Interviewer: An exposed tryptophan sits on a helix of our target, an HD domain-containing protein from Nocardioidaceae.

The target is: MDDEELVSDRSPWPDDLDHRVRQQLTFVAEADKLKTILRASPLAAADRRENDAEHSWHLALMVMLLAEHADEPIDVGHAMQLVVIHDLVEIYAGDSPVFDAAARAGQQEREESAAERLFPLLPEDQAARLRGLWEEFEAGVTPEARFCKAMDRLEPMLLNWLNHGGTWQMPGPPSRPSALASPASSPDPRLWATLSGA

The starting minibinder, 76 residues long, is: MSKQDRLIRQIIRYMISRLLELVEEPLPDSDPDDDEELEELLDLAKEFLANMPDDVDEDIDEANMLFDRWNAYRNR

Computed backbone of the complex, before any changes:
């Protein structure tokens, strides 16, 4: 496929833009769609659903902060790359909740098809590299990938807890008065200390 | 059990224990369906803490199910 010919006919980019840069900016623009993929998890502090870009950012932060708890020493920068790109295939394949077995049926095939569509938007060298990162994450066998998978499982649980299950200090009365309001009428800083002191 | 699995299991155990403390009493104006849901939720949480699987992925799945049901109960 001649990407230059297709880009010049329908590209939002100037005709004189370097071809490699054009491919890279095209990928960046396509990746914006990750922000439109809603996850089942809520935000910790708001009643809207987390999107996939927010999820990926949050995982990168968790990797940075929690890497010391990995089973083996890991390359933090590499692990951050794994989580940043791991859900990009969902732009075309969609999100399947991890614990929904029916939704996960055929997920691998849909994600493989998405990968064949997505990564070739990049220059060949970067396409191969990012595809390799995605495959490493999916395989879950390197120390970095294993740790990233653990964080990918932990992150939605933390959000569910912080939004629904653990914040007994929700502002104002609920629509129905809570029997727990007396000891729980203020924020509980011990929840944050427990999470950080594990 | 791996180091990262121990961390995750510690977090889960604390969260479910706190959930039990927060939800042990029915809401003052609850109806019979609300009371039944709360009782079932408490029983499931207690059984989970007593019998936590050795598989951290199963632990996470169970914890998320309990949190989702708590949210549904609380928003009735």
């Amino acid at each position: 496929m001649d990407d230059e010919e297709l880009v010049s006919d329908r590209s939002p980019w100037p005709d004189d833009l370097d071809h490699r840069v054009r491919q890279q900016l095209t990928f960046v623009a396509e990746a914006d769609k990750l922000k439109t993929i809603l996850r089942a998890s809520p935000l910790a502090a708001a009643d809207r659903r987390e999107n996939d870009a927010e999820h990926s950012w949050h995982l990168a932060l968790m990797v940075m902060l929690l890497a010391e708890h990995a089973d083996e020493p890991i390359d933090v920068g590499h692990a951050m790359q794994l989580v940043v790109i791991h859900d990009l295939v969902e732009i075309y394949a969609g999100d399947s909740p991890v614990f929904d077995a029916a939704a996960r049926a055929g997920q691998q095939e849909r994600e493989e098809s998405a990968a064949e569509r997505l990564f070739p938007l990049l220059p060949e060298d970067q396409a191969a590299r990012l595809r390799g990162l995605w495959e490493e994450f999916e395989a879950g066998v390197t120390p970095e990938a294993r740790f990233c998978k653990a964080m990918d499982r932990l992150e939605p649980m933390l959000l569910n807890w912080l939004n629904h299950g653990g914040t007994w200090q929700m502002p104002g009365p609920p629509s129905r008065p809570s029997a727990l309001a007396s000891p729980a009428s203020s924020p509980d800083p011990r929840l944050w200390a427990t999470l950080s002191g594990a | 059990m791996s180091k990262q699995d121990r961390l995750i299991r510690q977090i889960i155990r604390y969260m479910i224990s706190r959930l039990l403390e927060l939800v042990e009493e029915p809401l003052p104006d609850s109806d019979p369906d609300d009371d039944e849901e709360l009782e079932e939720l408490l029983d499931l949480a207690k059984e989970f803490l007593a019998n936590m699987p050795d598989d951290v992925d199963e632990d996470i799945d169970e914890a998320n199910m309990l949190f989702d049901r708590w949210n549904a109960y609380r928003n009735r």

What meets that tryptophan?

Designer: Target W161 meets binder M15, R18 and F67, on the first and third helices. All structures and outcomes here are computed, with no assay behind them. Each trial mutates the incumbent, the best binder so far.

Interviewer: The first trial changes D to K at position 57 and D to E at 61. Both aspartates form salt bridges with target R153. Does that weaken or strengthen binding?

Designer: It weakens predicted binding, and no reliable pose emerges. Lysine may repel R153, though the two mutations aren't separated.

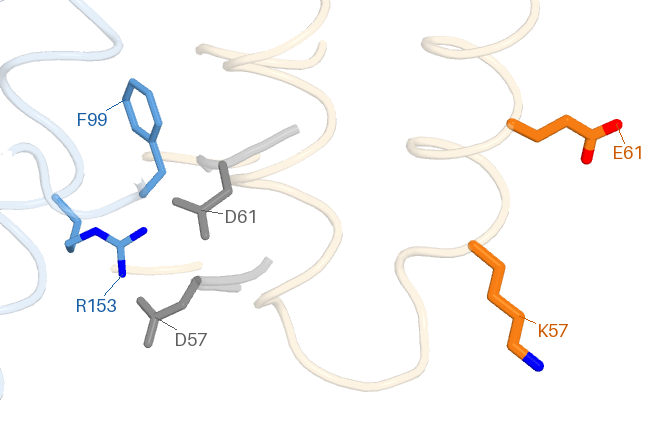
D to K at 57 and D to E at 61, overlaid on the earlier pose near target F99 and R153, with old side chains gray, new ones orange and target residues blue. The close-ups each come from a single predicted structure, whose polar contacts are dashed; the text follows the consensus of the predictions, so the two can differ.

Interviewer: Would I regret ordering E to I at position 58? That glutamate has no steady target contact.

Designer: Probably; predicted binding gets worse. The binder can't be placed confidently, and the contacts don't explain why.

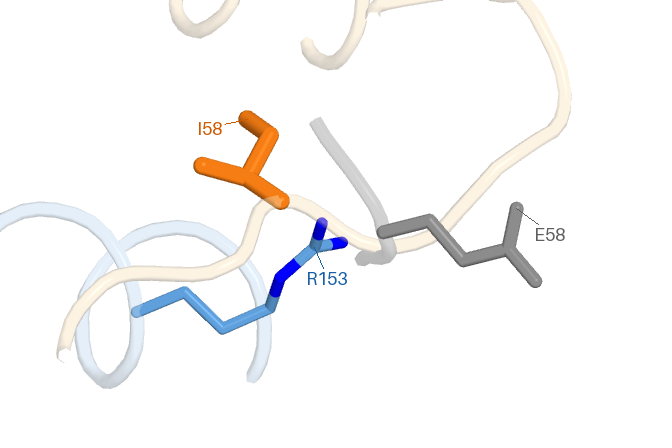
E to I at 58, with target R153.

Interviewer: L22 rests against target W168 and L180. What's expected from L to I at position 22?

Designer: Likely comparable to the incumbent. The pose shifts and isoleucine only grazes target G165 and G166, so leucine's packing seems dispensable.

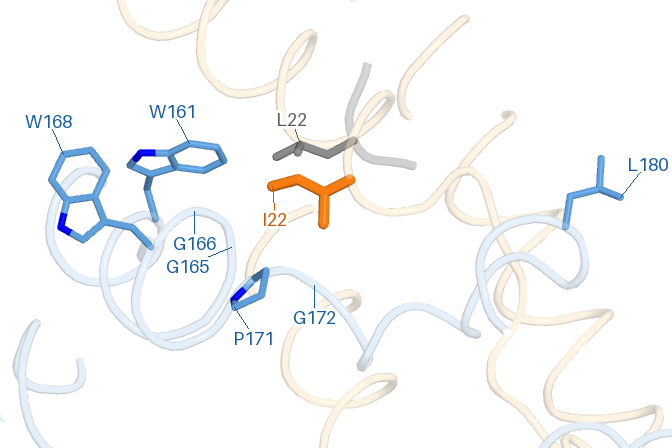
L to I at 22, with target G165, G166, W168 and L180.

Interviewer: What do L to F at position 7 and D to T at 29 do to the interaction? L7 touches target H69 and A198; D29 has no lasting partner.

Designer: They tighten it in the prediction, and both carry forward. In a shifted pose, F7 lies against target L66 and H69, while T29 stays unengaged. The ring plausibly fills that patch better, but this trial can't divide the credit.

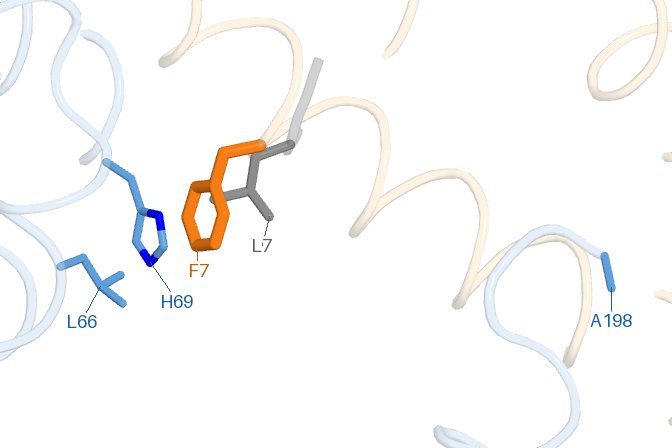
L to F at 7, with target L66, H69 and A198.

Interviewer: Take K to T at position 3 with L to Y at 22. K3 contacts target E68, H69 and D71; L22 touches target W168. Stronger binder, weaker binder or no change?

Designer: A weaker binder, as modelled. T3 loses the hydrogen bond to E68's backbone, and Y22 finds no steady partner. Either loss could be responsible.

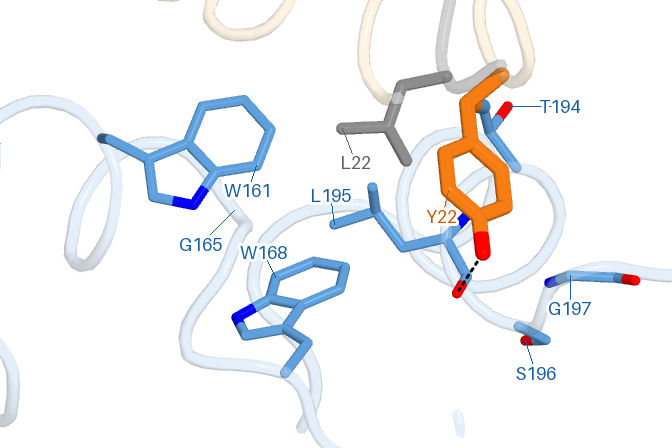
L to Y at 22, with target W161, G165 and W168.

Interviewer: Binder N71 leans on target H164. Does N to K at position 71 weaken or strengthen binding?

Designer: It strengthens predicted binding and joins the incumbent. Lysine hydrogen-bonds to target N160 and its backbone, and lies against T167, probably thanks to its longer reach. The pose also shifts: binder I8 gains target L154, and F67 trades target M157 for T167.

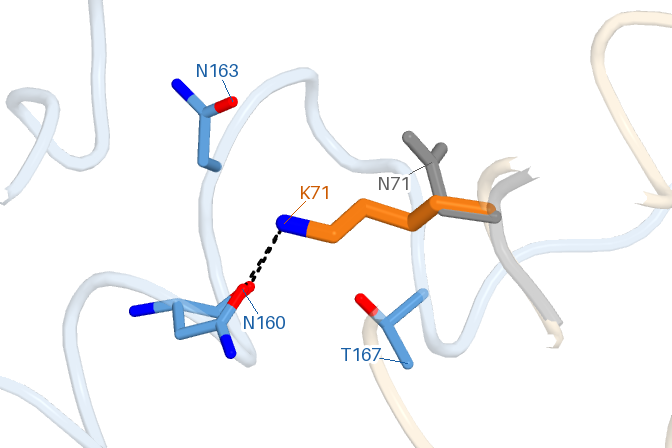
N to K at 71, with the old binder overlaid on the new pose, near target N160, N163 and T167.

Interviewer: Would I regret R to K at position 76, where arginine has no stable target contact?

Designer: Not really; predicted binding is unchanged. Lysine keeps the charge and likewise stays clear of the target.

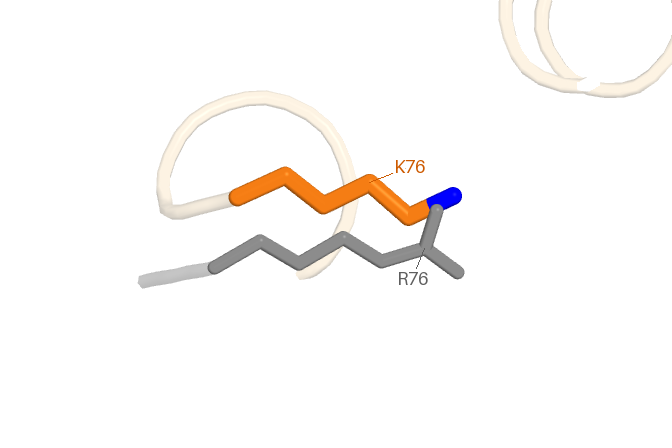
R to K at 76, with no target residue close enough to draw.

Interviewer: What's expected from D to N at position 57? The aspartate has a salt bridge, a backbone hydrogen bond and packing with target R153.

Designer: Likely on a par with the incumbent. Asparagine still touches and hydrogen-bonds to R153. A neutral polar partner apparently suffices while binder D61 remains.

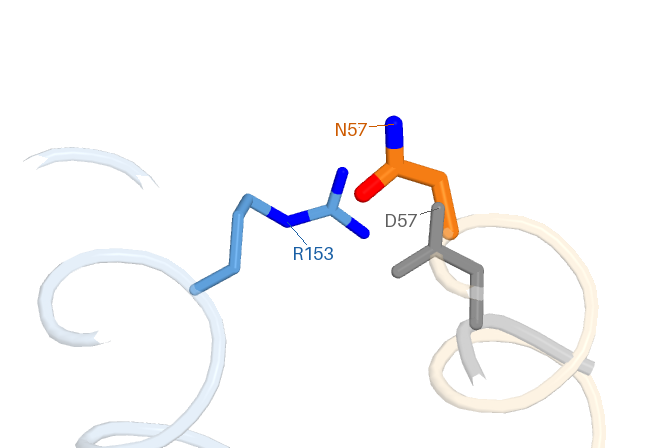
D to N at 57, with target R153.

Interviewer: What does E to M at position 62 do? The glutamate holds nothing on the target.

Designer: Nothing notable; the modelled interaction holds. Methionine finds no partner either, so its hydrophobicity seems unused.

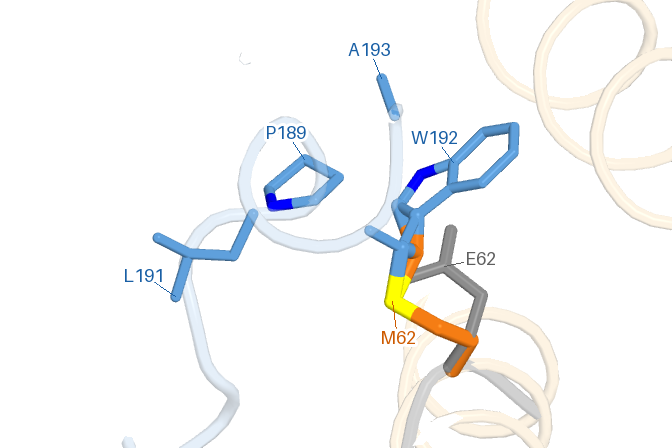
E to M at 62, with the old binder overlaid on the new pose, near target L191 and W192.

Interviewer: Sort D to W at position 61 with F to Q at 67: stronger, weaker or no change? D61 pairs with target R153; F67 nestles against target N160, W161 and T167.

Designer: A much weaker binder, by prediction. W61 merely brushes target W192, and Q67 keeps only W161. Losing a salt bridge and aromatic packing together probably costs heavily, though each share is unknown.

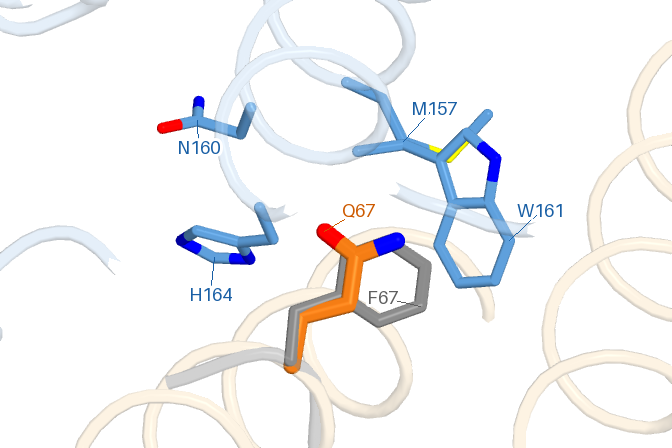
F to Q at 67, with the old binder overlaid on the new pose, near target M157, N160 and W161.

Interviewer: Do L to I at position 22 and R to K at 74 weaken or strengthen binding? L22 now touches target W168, Q169 and M170; R74 skims target M170 and P171.

Designer: Neither; predicted binding is steady. I22 keeps W168, while K74 touches target Q169 and hydrogen-bonds to G166's backbone. These contacts appear peripheral, or the changes offset each other.

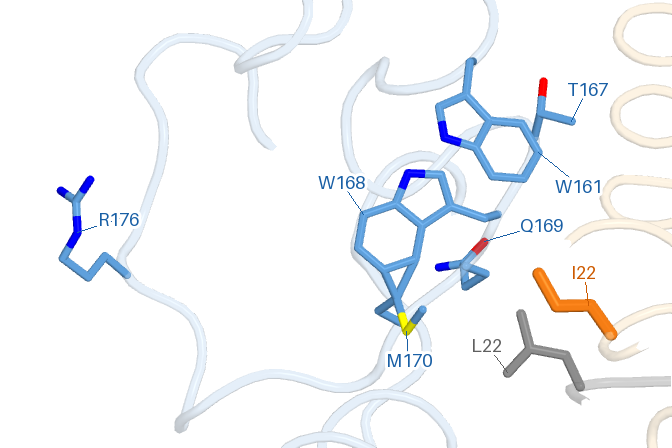
L to I at 22, with target W168, Q169 and M170.

Interviewer: Would I regret S to G at position 2? Serine hydrogen-bonds to target D71.

Designer: Not really; computed binding stays level. Glycine hardly reaches D71, but binder Q4 gains a backbone hydrogen bond with target H69, which may compensate.

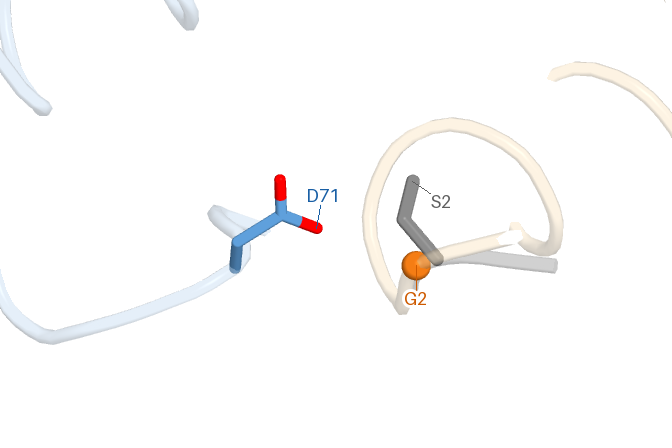
S to G at 2, with the old binder overlaid on the new pose, near target D71.

Interviewer: What's expected from L to I at position 42, a second-helix residue without steady target contact?

Designer: Likely similar to the incumbent. Isoleucine also stays off the interface, and the fold presumably accommodates it.

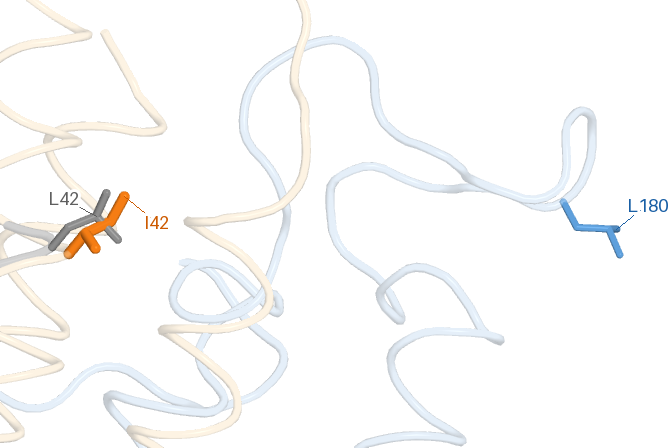
L to I at 42, with target L180.

Interviewer: What do F to Q at position 67 and R to Y at 74 do? F67 sits against target N160, W161 and T167; R74 only skims target M170 and P171.

Designer: They loosen the predicted interaction. Q67 keeps N160 and W161, adding a hydrogen bond to W161's backbone, and Y74 hydrogen-bonds to target R176. Contacts elsewhere slip, including binder I8 with target L154. Both Q67 variants fare worse, suggesting the ring matters, but neither isolates it.

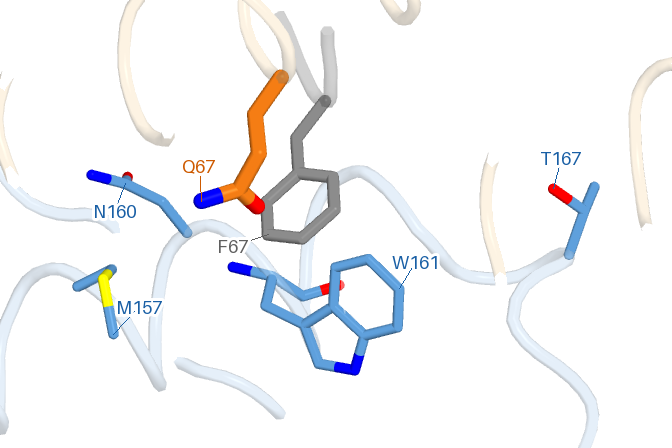
F to Q at 67, with target M157, N160, W161 and T167.

Interviewer: Sort F to T at position 7: stronger, weaker or no change? The ring rests on target L66 and H69.

Designer: A far weaker binder in the prediction. Threonine makes no steady contact, and binder I8, F67 and K71 each lose packing as the pose moves. It is probably too small and polar for this patch.

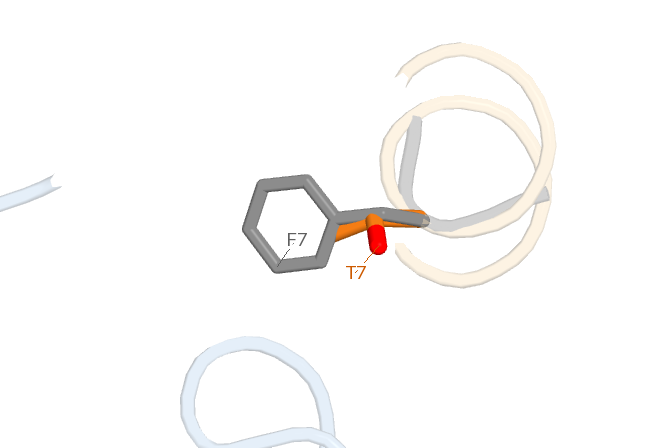
F to T at 7, with the old binder overlaid on the new pose and no target residue close enough to draw.

Interviewer: Does F to L at position 7, again replacing the ring on target L66 and H69, weaken or strengthen binding?

Designer: It greatly weakens predicted binding. Leucine keeps H69 but misses L66, and binder Q4, I8 and N64 lose contacts. Hydrophobicity alone seems insufficient. With T29 still present, this points to phenylalanine as the source of that earlier paired gain.

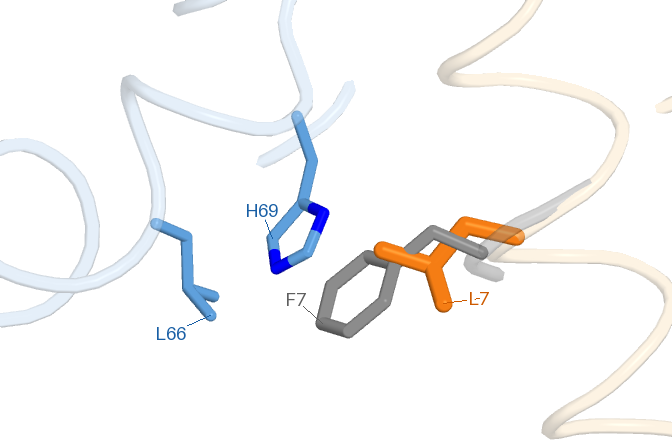
F to L at 7, with target L66 and H69.

Interviewer: Which design is best overall?

Designer: The one carrying L to F at 7, D to T at 29 and N to K at 71. It is predicted to bind far better than the start, with a confidently modelled interface.

Its sequence is: MSKQDRFIRQIIRYMISRLLELVEEPLPTSDPDDDEELEELLDLAKEFLANMPDDVDEDIDEANMLFDRWKAYRNR

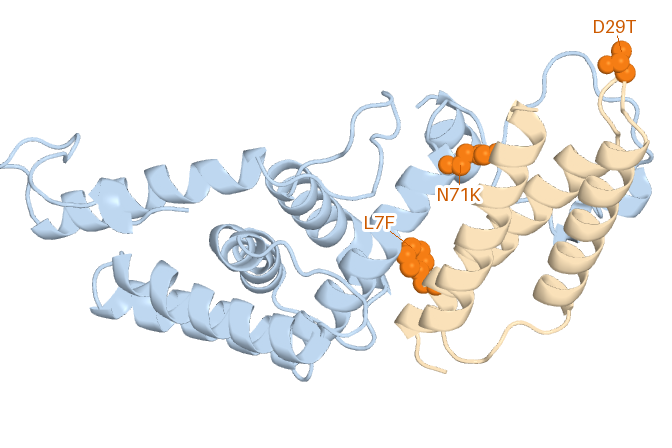
The final complex, with the target pale blue, the binder pale orange and side chains that differ from the start as orange spheres.

Interviewer: What does this target want from a binder?

Designer: The predictions favor an aromatic ring at binder position 7 against target L66 and H69, and a long hydrogen-bond donor, lysine, at 71 for target N160. Hydrophobic I8, I12, M15 and I60 cover the target's stretch from A150 to W161, while K3 and Q4 hold target H69 and D71, though none of these was mutated alone.

Target R153 suits aspartate or asparagine at 57, alongside D61. Positions 2, 22, 42, 62 and 76 tolerate the modest swaps described. The predictions argue against threonine or leucine at 7 and isoleucine at 58. Less certainly, since these came in pairs, they argue against lysine at 57, tryptophan at 61, tyrosine at 22 and giving up the ring at 67.